Side-chain changes in an antibody Fv modelled against a bacterial HIT family protein

The target was a bacterial HIT family protein, with the sequence: MNDFYCEQVIPGKVKVEIIFETDEVMAFYHTDPFWEKHVVIISKAHIDSLSSYPNTAKLNFDFFEAIRLVTKMFEENYGGCRISSNIGSYQSSKHLHWYVHYGARLRAENGERIKM

The starting Fv, with VH and VL each numbered sequentially, was: VH: QVQLVQSGAEVKKPGASVKVSCKASGYTFTDYTAHWVRQAPGQGLEWMGTIFPKNGITNYAQKFQGRVSMTRDTSTSTVYMELSSLRYEDTAVYYCARYYFTIRRRRRGFGLTLDNYWGQGTLVTVSS VL: QSVLTQPASVSGSPGQSITISCTGTSSEVVYLNDASWYQQHPGKAPKLMIYEVSNRPSGVSSRFSGSKSGNTASLTISGLQAEDEADYYCFSIASSNTYVFGGGTKLTVL

Predicted complex (target, then binder):
């Protein structure tokens, strides 16, 4: 699939609620969340996934700073969270991301809403 | 605007229980962590525990394990603290406080911003 | 048995600077990376002055500053004023998702 983040989110074609942003990364609330509380952290540059990670000092610092702040916010507000990244065949968009999430799963992996 | 309104003062005998309420308004109730803090006359602040209203999970200071119970009622946006087997030294003002963290831009990048709100306090007097 | 130790009292004259310390008894129990400071005047609820070691909430004077070195957090008040006379408490997360206040420090402005 194409890169939804490079094509739609980063250029501002899809509105997102940004909560963290540097020259290298951004974090925002997922517009169609998979969990009750769902934040996405992405590289601004096109990077396919963690398996293609360039391991540069600025990108490392910016990702871990975003992760640190978002996970602390989740722990303080909700009592905890999980963090994940999809790689390879698990990706619907070929773009490096982290999900930080809390609560019940709202959608199956195929995108269908789960009965609540 | 966020408001935390606590129930009124209470007088209890040793061995009884007391249940203090704290009603929230002005924000989404289930997004806040609630803390209970007490202060005996002439003494310092003492943290008692937390409750996460979304799921009802609690964490208690070890001193109060077995005597404290914190609950919530999401339909009335209210958290409760109940202290059992009361003793004279439990005479104190009991506060509820709400903590809400957001990530905001600062002069030096981004950081957590804490919105911190306190109820007016509830005096509980344990007396014969 | 206090996990966070503060001096019982400090004093200073108007215009001076003072520092109130908050020391953890063991770094394995309290890290102070999220230390907060509360001011309390008699009969009132505590007011947050500093969070996350050194951040001021909106509306708190720049005369109040926080820092950390090792297992000690510090609150510094510059340009002391009469209204700064109050009790001051440090507050931090302890291990296992619990929290603790320091014993408190009475600040007297003479």
């Amino acid at each position: 699939m194409n890169d939804f983040y490079c094509e739609q989110v980063i250029p501002g074609k899809v509105k997102v609620e940004i909560i963290f942003e540097t020259d290298e990364v951004m974090a925002f609330y997922h517009t169609d969340p998979f969990w009750e509380k769902h934040v996405v952290i992405i590289s601004k540059a096109h990077i396919d996934s963690l398996s293609s990670y360039p391991n540069t000092a600025k990108l490392n610092f910016d990702f871990f700073e975003a992760i640190r702040l978002v996970t602390k916010m989740f722990e303080e507000n909700y009592g905890g969270c999980r963090i994940s990244s999809n790689i390879g065949s698990y990706q619907s968009s070929k773009h490096l991301h982290w999900y930080v999430h809390y609560g019940a799963r709202l959608r199956a992996e195929n995108g269908e809403r789960i009965k609540m | 605007q966020v408001q935390l309104v606590q129930s009124g003062a209470e007088v209890k005998k040793p061995g009884a229980s007391v249940k203090v309420s704290c009603k929230a308004s002005g924000y989404t109730f289930t997004d806040y962590t609630a803390h209970w803090v007490r202060q005996a006359p002439g003494q310092g602040l003492e943290w008692m525990g937390t409750i996460f209203p979304k799921n009802g999970i609690t964490n208690y200071a070890q001193k109060f394990q077995g005597r404290v119970s914190m609950t919530r009622d999401t339909s009335t946006s209210t958290v409760y603290m109940e202290l059992s087997s009361l003793r004279y030294e439990d005479t104190a003002v009991y506060y509820c406080a709400r903590y809400y963290f957001t990530i905001r831009r600062r002069r030096r990048g981004f950081g957590l911003t804490l919105d911190n709100y306190w109820g007016q306090g509830t005096l509980v007097t344990v007396s014969s | 048995q206090s996990v966070l130790t503060q001096p019982a009292s400090v004093s200073g004259s108007p215009g001076q600077s003072i520092t109130i310390s908050c020391t953890g008894t063991s770094s394995e129990v309290v890290y102070l990376n999220d230390a907060s400071w509360y001011q309390q005047h008699p009969g009132k609820a505590p007011k947050l002055m500093i969070y996350e070691v050194s951040n001021r909430p909106s509306g708190v004077s720049s005369r109040f500053s926080g820092s950390k070195s090792g297992n000690t957090a510090s609150l510094t008040i510059s340009g002391l004023q009469a209204e700064d006379e109050a009790d001051y408490y440090c507050f931090s997360i302890a291990s296992s998702n619990t929290y603790v206040f320091g014993g408190g420090t009475k600040l007297t402005v003479l």

Every structure and binding outcome below comes from prediction, and nothing was measured.

The first variant, VH F101W+F110H in CDR-H3, came out ahead of the starting design in the prediction. W101 preserved the phenylalanine's contact with target E76 and its backbone hydrogen bond to target N77. H110 stayed against target F20 and E21 on a strand, giving up I19 but forming a hydrogen bond to the E21 backbone. VH R105 also bonded to that backbone, and VH K54 reached target E36. The added polar contacts may have helped, although neither change was tested alone. This variant became the reference.

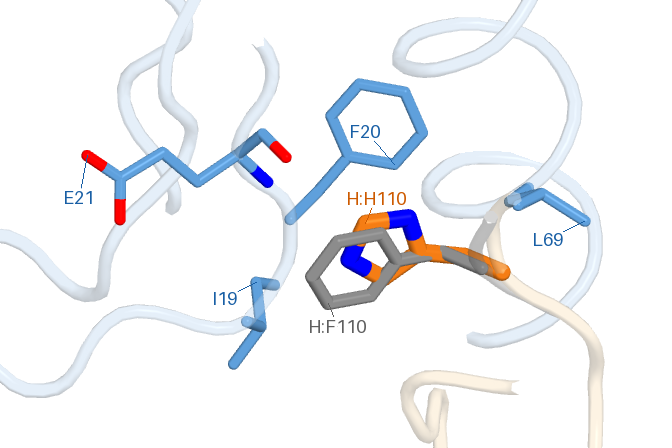
VH F110H beside target I19, F20, E21 and L69, with the old side chain in gray, the new one in orange and target residues in blue. In every panel, a dashed line is a polar contact in that particular model; the text counts only contacts that most of the models share.

VH F52L+W101Y ranked far worse than the reference and yielded no reliable model of the complex. In the reference, F52 of CDR-H2 lay against target N77, Y78 and G79, where a helix gives way to a loop. Leucine may have been a poor substitute for a flat ring there, though the smaller ring at VH 101 could also have contributed.

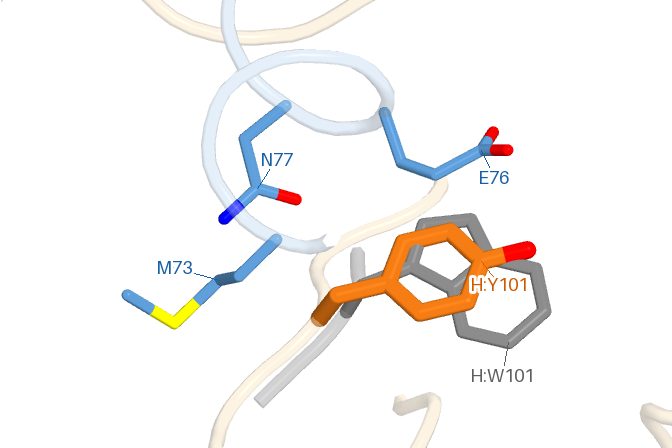
VH W101Y with target M73, E76 and N77.

VH N55Q+L112P was predicted to be very harmful. N55 in CDR-H2 had hydrogen-bonded to target Y102 and the backbone of target Y78, whereas the longer glutamine merely rested against Y102. In CDR-H3, proline lost the leucine's contacts with K72 and M73 on the target helix, and may also have constrained the loop. The VH R105 bond to target E21 disappeared, and a new bond from VL Y99 to target E76 evidently did not compensate.

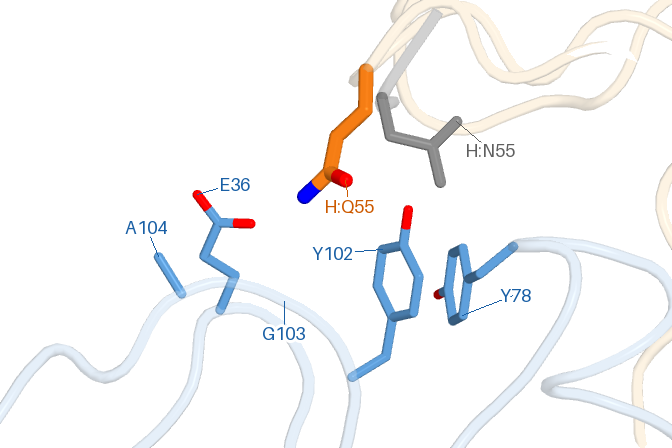
VH N55Q with target E36, Y78, Y102, G103 and A104.

VH F52P+I103L fell far behind in the prediction, and the Fv could not be placed with confidence. I103 in CDR-H3 had covered a hydrophobic patch formed by target I19, L69, V70 and M73. Leucine retains that chemistry with different branching, so the likelier cause was proline, which removed the F52 ring and restricted the backbone.

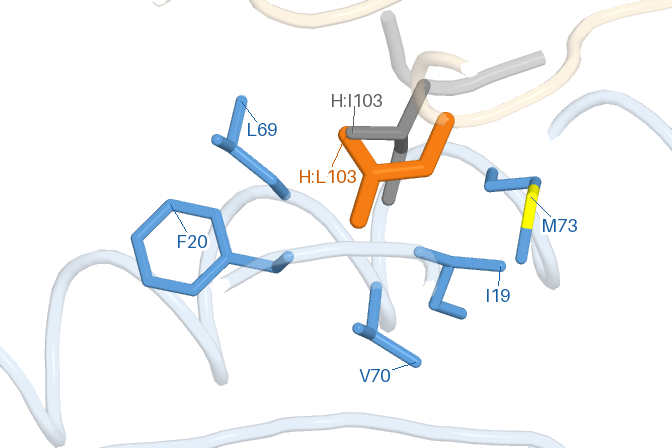
VH I103L with target I19, F20, L69, V70 and M73.

Combining VH F52E+N55M+Y100N with VL E52D was computed to be strongly unfavorable. No dependable complex emerged, so only the former contacts could be examined. The changes removed the F52 ring, the hydrogen-bonding amide of N55 and the Y100 ring that had met target N77. VL E52 had only grazed target K72, which suggests that the VH changes mattered more.

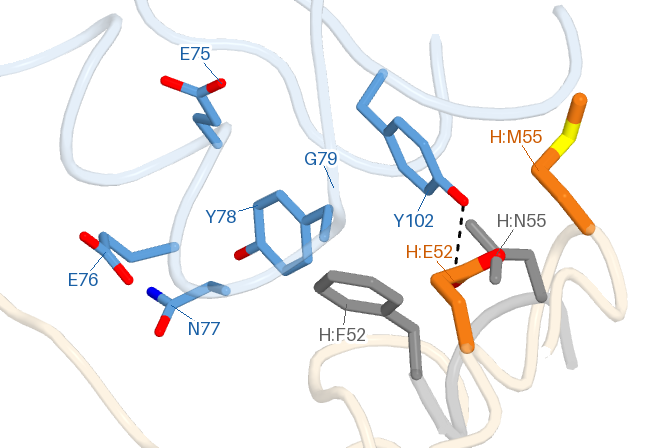
VH F52E and N55M with target E75, E76, N77, Y78, G79 and Y102.

VH D31E+Y32H+F52Y together with VL Y99Q ranked much worse. In CDR-H1, E31 kept the aspartate's salt bridge to target K37 but lost its contact with target Y78. Y52 still met target Y78 and G79, but no longer N77. The light contacts of VH Y32 with target N77 and of VL Y99 with target E76 also vanished. Several small losses around the end of the helix may have added up, even though the VH changes were chemically modest.

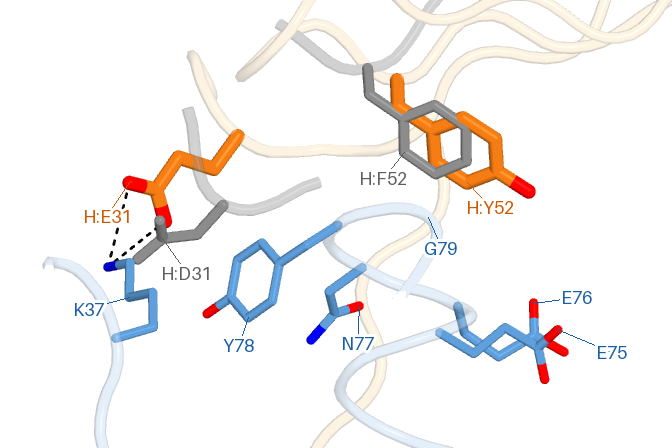
VH F52Y and D31E with target K37, E75, E76, N77, Y78 and G79.

The prediction put VH D31A+Y32I+F52V+L112I well behind the reference, with no trustworthy binding mode. Alanine could not form the salt bridge to target K37, and valine offered much less surface than F52. Isoleucine also altered the shape presented to target K72 and M73 and replaced the ring near N77. These effects could not be separated.

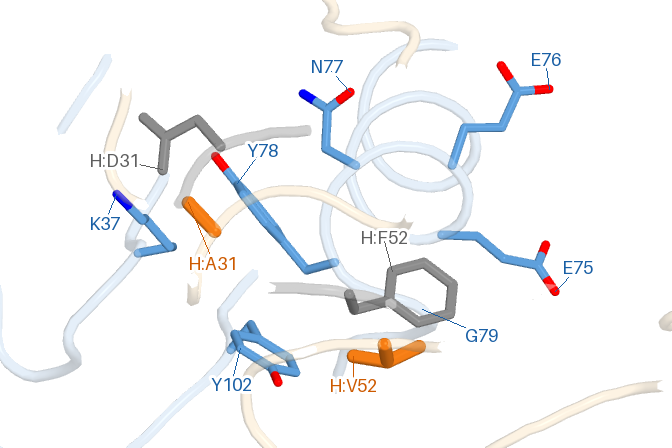
VH F52V and D31A with target K37, E75, E76, N77, Y78, G79 and Y102.

VH T30Y+I103G was predicted to be harmful. Neither residue at VH 30 engaged the target consistently, while G103 only brushed target I19 and M73 and lost L69 and V70. The Fv shifted, bringing VH W101 against target K72, VH L112 against target L69 and VL D34 close to the similarly charged target E76. VH D31 lost target K37 and Y78, and VH K54 lost target E36. Uncovering the hydrophobic patch probably loosened an anchor for the whole interface.

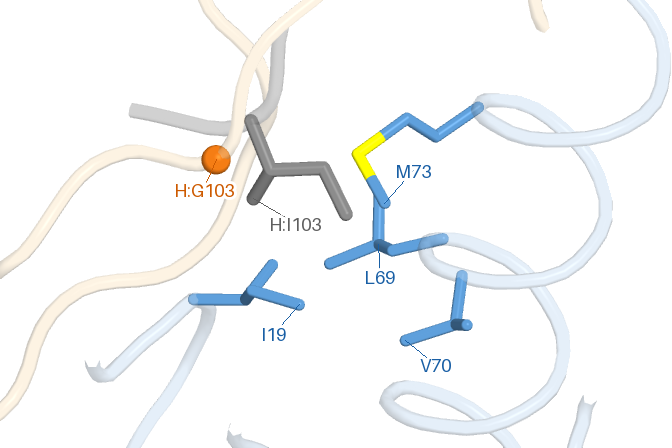
VH I103G with target I19, L69, V70 and M73.

VH Y32R+L112R ranked far below the reference, and its position on the target was uncertain. Y32 had made only marginal contact with target N77, but L112 had sat against target K72 and M73. Arginine there would put a positive charge beside a lysine and a nonpolar methionine, a plausible source of the loss.

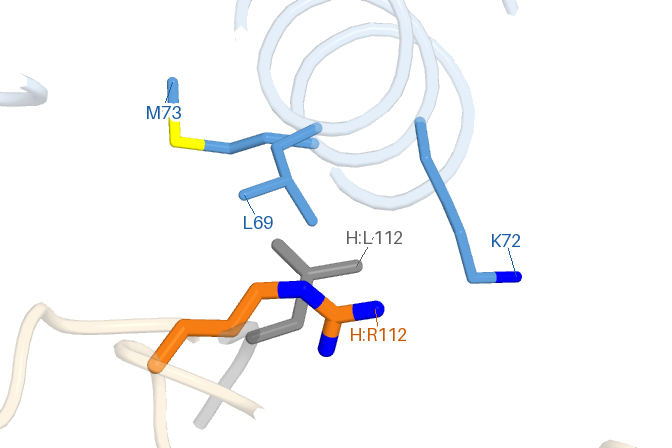
VH L112R laid onto the reference pose, with target L69, K72 and M73.

VH D31W+K54Y came out behind in the prediction. W31 lay against target E36, K37 and Y78 but could not replace the salt bridge. Y54 in CDR-H2 removed a positive charge near target K37, hydrogen-bonded to target E36 and the A104 backbone, and contacted Y102 and G103. Meanwhile, VH N55 lost its bond to the target Y78 backbone. The lost polar interactions may have outweighed the added aromatic surface.

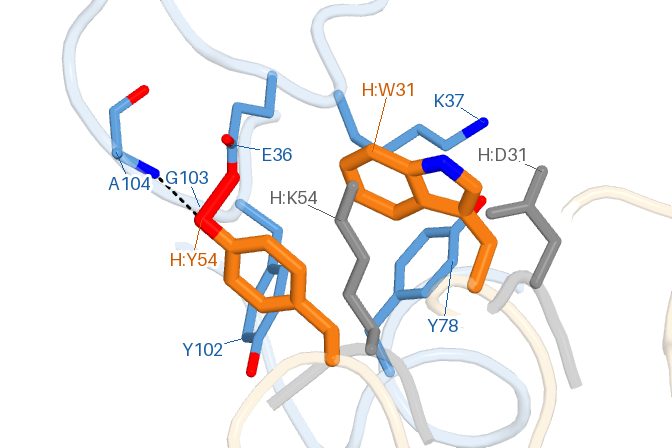
VH K54Y and D31W with target E36, K37, Y78, Y102, G103 and A104.

For VH W101N+H110Y, the computed effect was highly unfavorable, and no credible complex formed. Asparagine removed the large ring that had rested on target E76, while tyrosine replaced the histidine that had bonded to the target E21 backbone. This variant alone could not show which change was responsible.

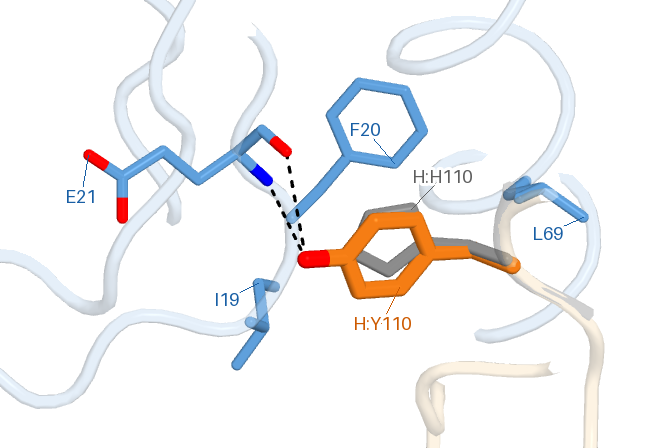
VH H110Y with target I19, F20, E21 and L69.

VH F52Q+Y100N was predicted to be severely harmful, again without a settled binding mode. Both rings had contacted target N77, and F52 had also covered Y78 and G79. Polar amides presumably could not supply the same broad packing surface. The reference still carried only VH F101W+F110H.

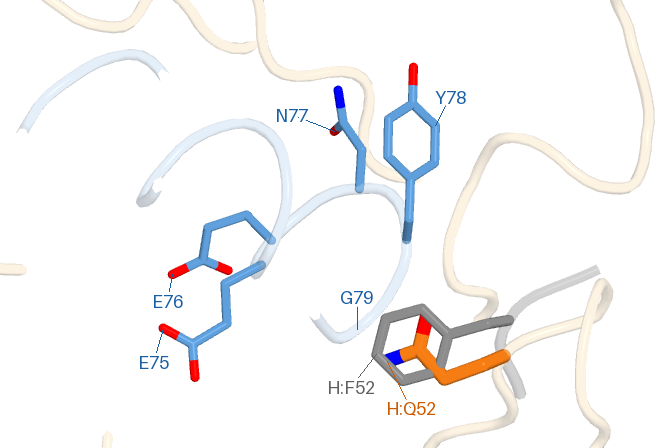
VH F52Q with target E75, E76, N77, Y78 and G79.

VH P53I+H110Y ranked better and became the new reference. Y110 spread across target I19, F20 and E21, and VH L112 gained target L69. The hydrogen bonds from VH 110 and R105 to the target E21 backbone were lost, as were the VH T33 bond to the target E76 backbone and the VH K54 contact with target E36. Position 53 made no lasting target contact before or after, so any effect was presumably indirect, through CDR-H2. Broader hydrophobic packing may explain the gain. Because tyrosine was accommodated at 110 here, W101N became the likelier cause of the W101N+H110Y result.

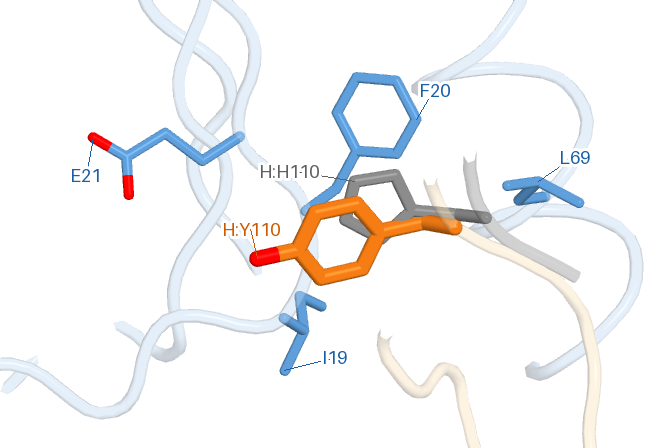
VH H110Y with target I19, F20, E21 and L69.

VH Y32A+K54L with VL P57Q+A94V was computed to be favorable against that reference and was carried forward. K54 had placed its positive charge near target K37, whereas L54 nestled against target K37, Y78 and Y102. A32 retained a faint contact with target N77, and neither VL position engaged the target steadily. VH I103 gained target I19, VH Y110 exchanged I19 for a hydrogen bond to the target E21 backbone, and VH L112 lost target L69. Replacing charge repulsion with nonpolar packing was the most apparent explanation, although K54L was not isolated.

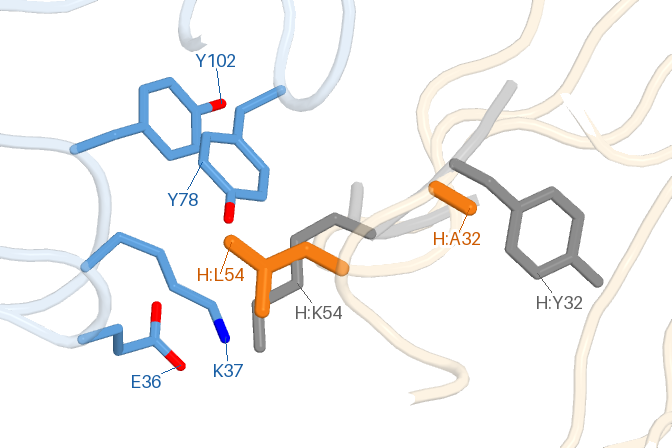
VH K54L and Y32A with target E36, K37, Y78 and Y102.

This last variant was the best overall. It ranked far better than the start and had a confidently predicted interface, carrying VH Y32A+P53I+K54L+F101W+F110Y and VL P57Q+A94V.

Its sequence was: VH: QVQLVQSGAEVKKPGASVKVSCKASGYTFTDATAHWVRQAPGQGLEWMGTIFILNGITNYAQKFQGRVSMTRDTSTSTVYMELSSLRYEDTAVYYCARYYWTIRRRRRGYGLTLDNYWGQGTLVTVSS VL: QSVLTQPASVSGSPGQSITISCTGTSSEVVYLNDASWYQQHPGKAPKLMIYEVSNRQSGVSSRFSGSKSGNTASLTISGLQAEDEADYYCFSIVSSNTYVFGGGTKLTVL

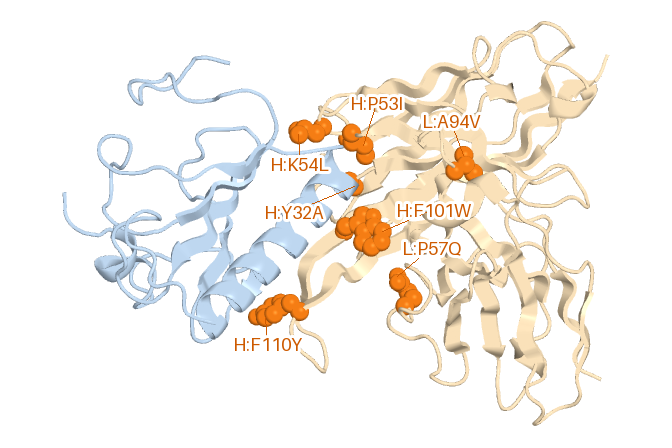
The final complex, with the target in pale blue, the Fv in pale orange and side chains that differ from the start as orange spheres.

Taken together, the predictions favored an interface carried by VH, although every inference rested on combined changes. In CDR-H3, they favored a large aromatic at 101 against target E76, isoleucine at 103 on the I19, L69, V70 and M73 patch, leucine at 112 against K72 and M73, and a ring such as tyrosine at 110 beside F20 and E21. In CDR-H2, they favored phenylalanine at 52 over target N77 to G79, a neutral, nonpolar residue at 54, and asparagine at 55 for its hydrogen bonds to target Y78 and Y102. Aspartate at VH 31 supplied the salt bridge to target K37.

The predictions argued most consistently against replacing VH F52, since every variant that did so ranked far worse, even with tyrosine. They also disfavored removing the side chain at VH 103, the ring at VH 101 or the charge at VH 31, and placing proline or a positive charge at VH 112. VL E52 lay near the similarly charged target E76 in the final model, and whether neutralizing it would help remained untested.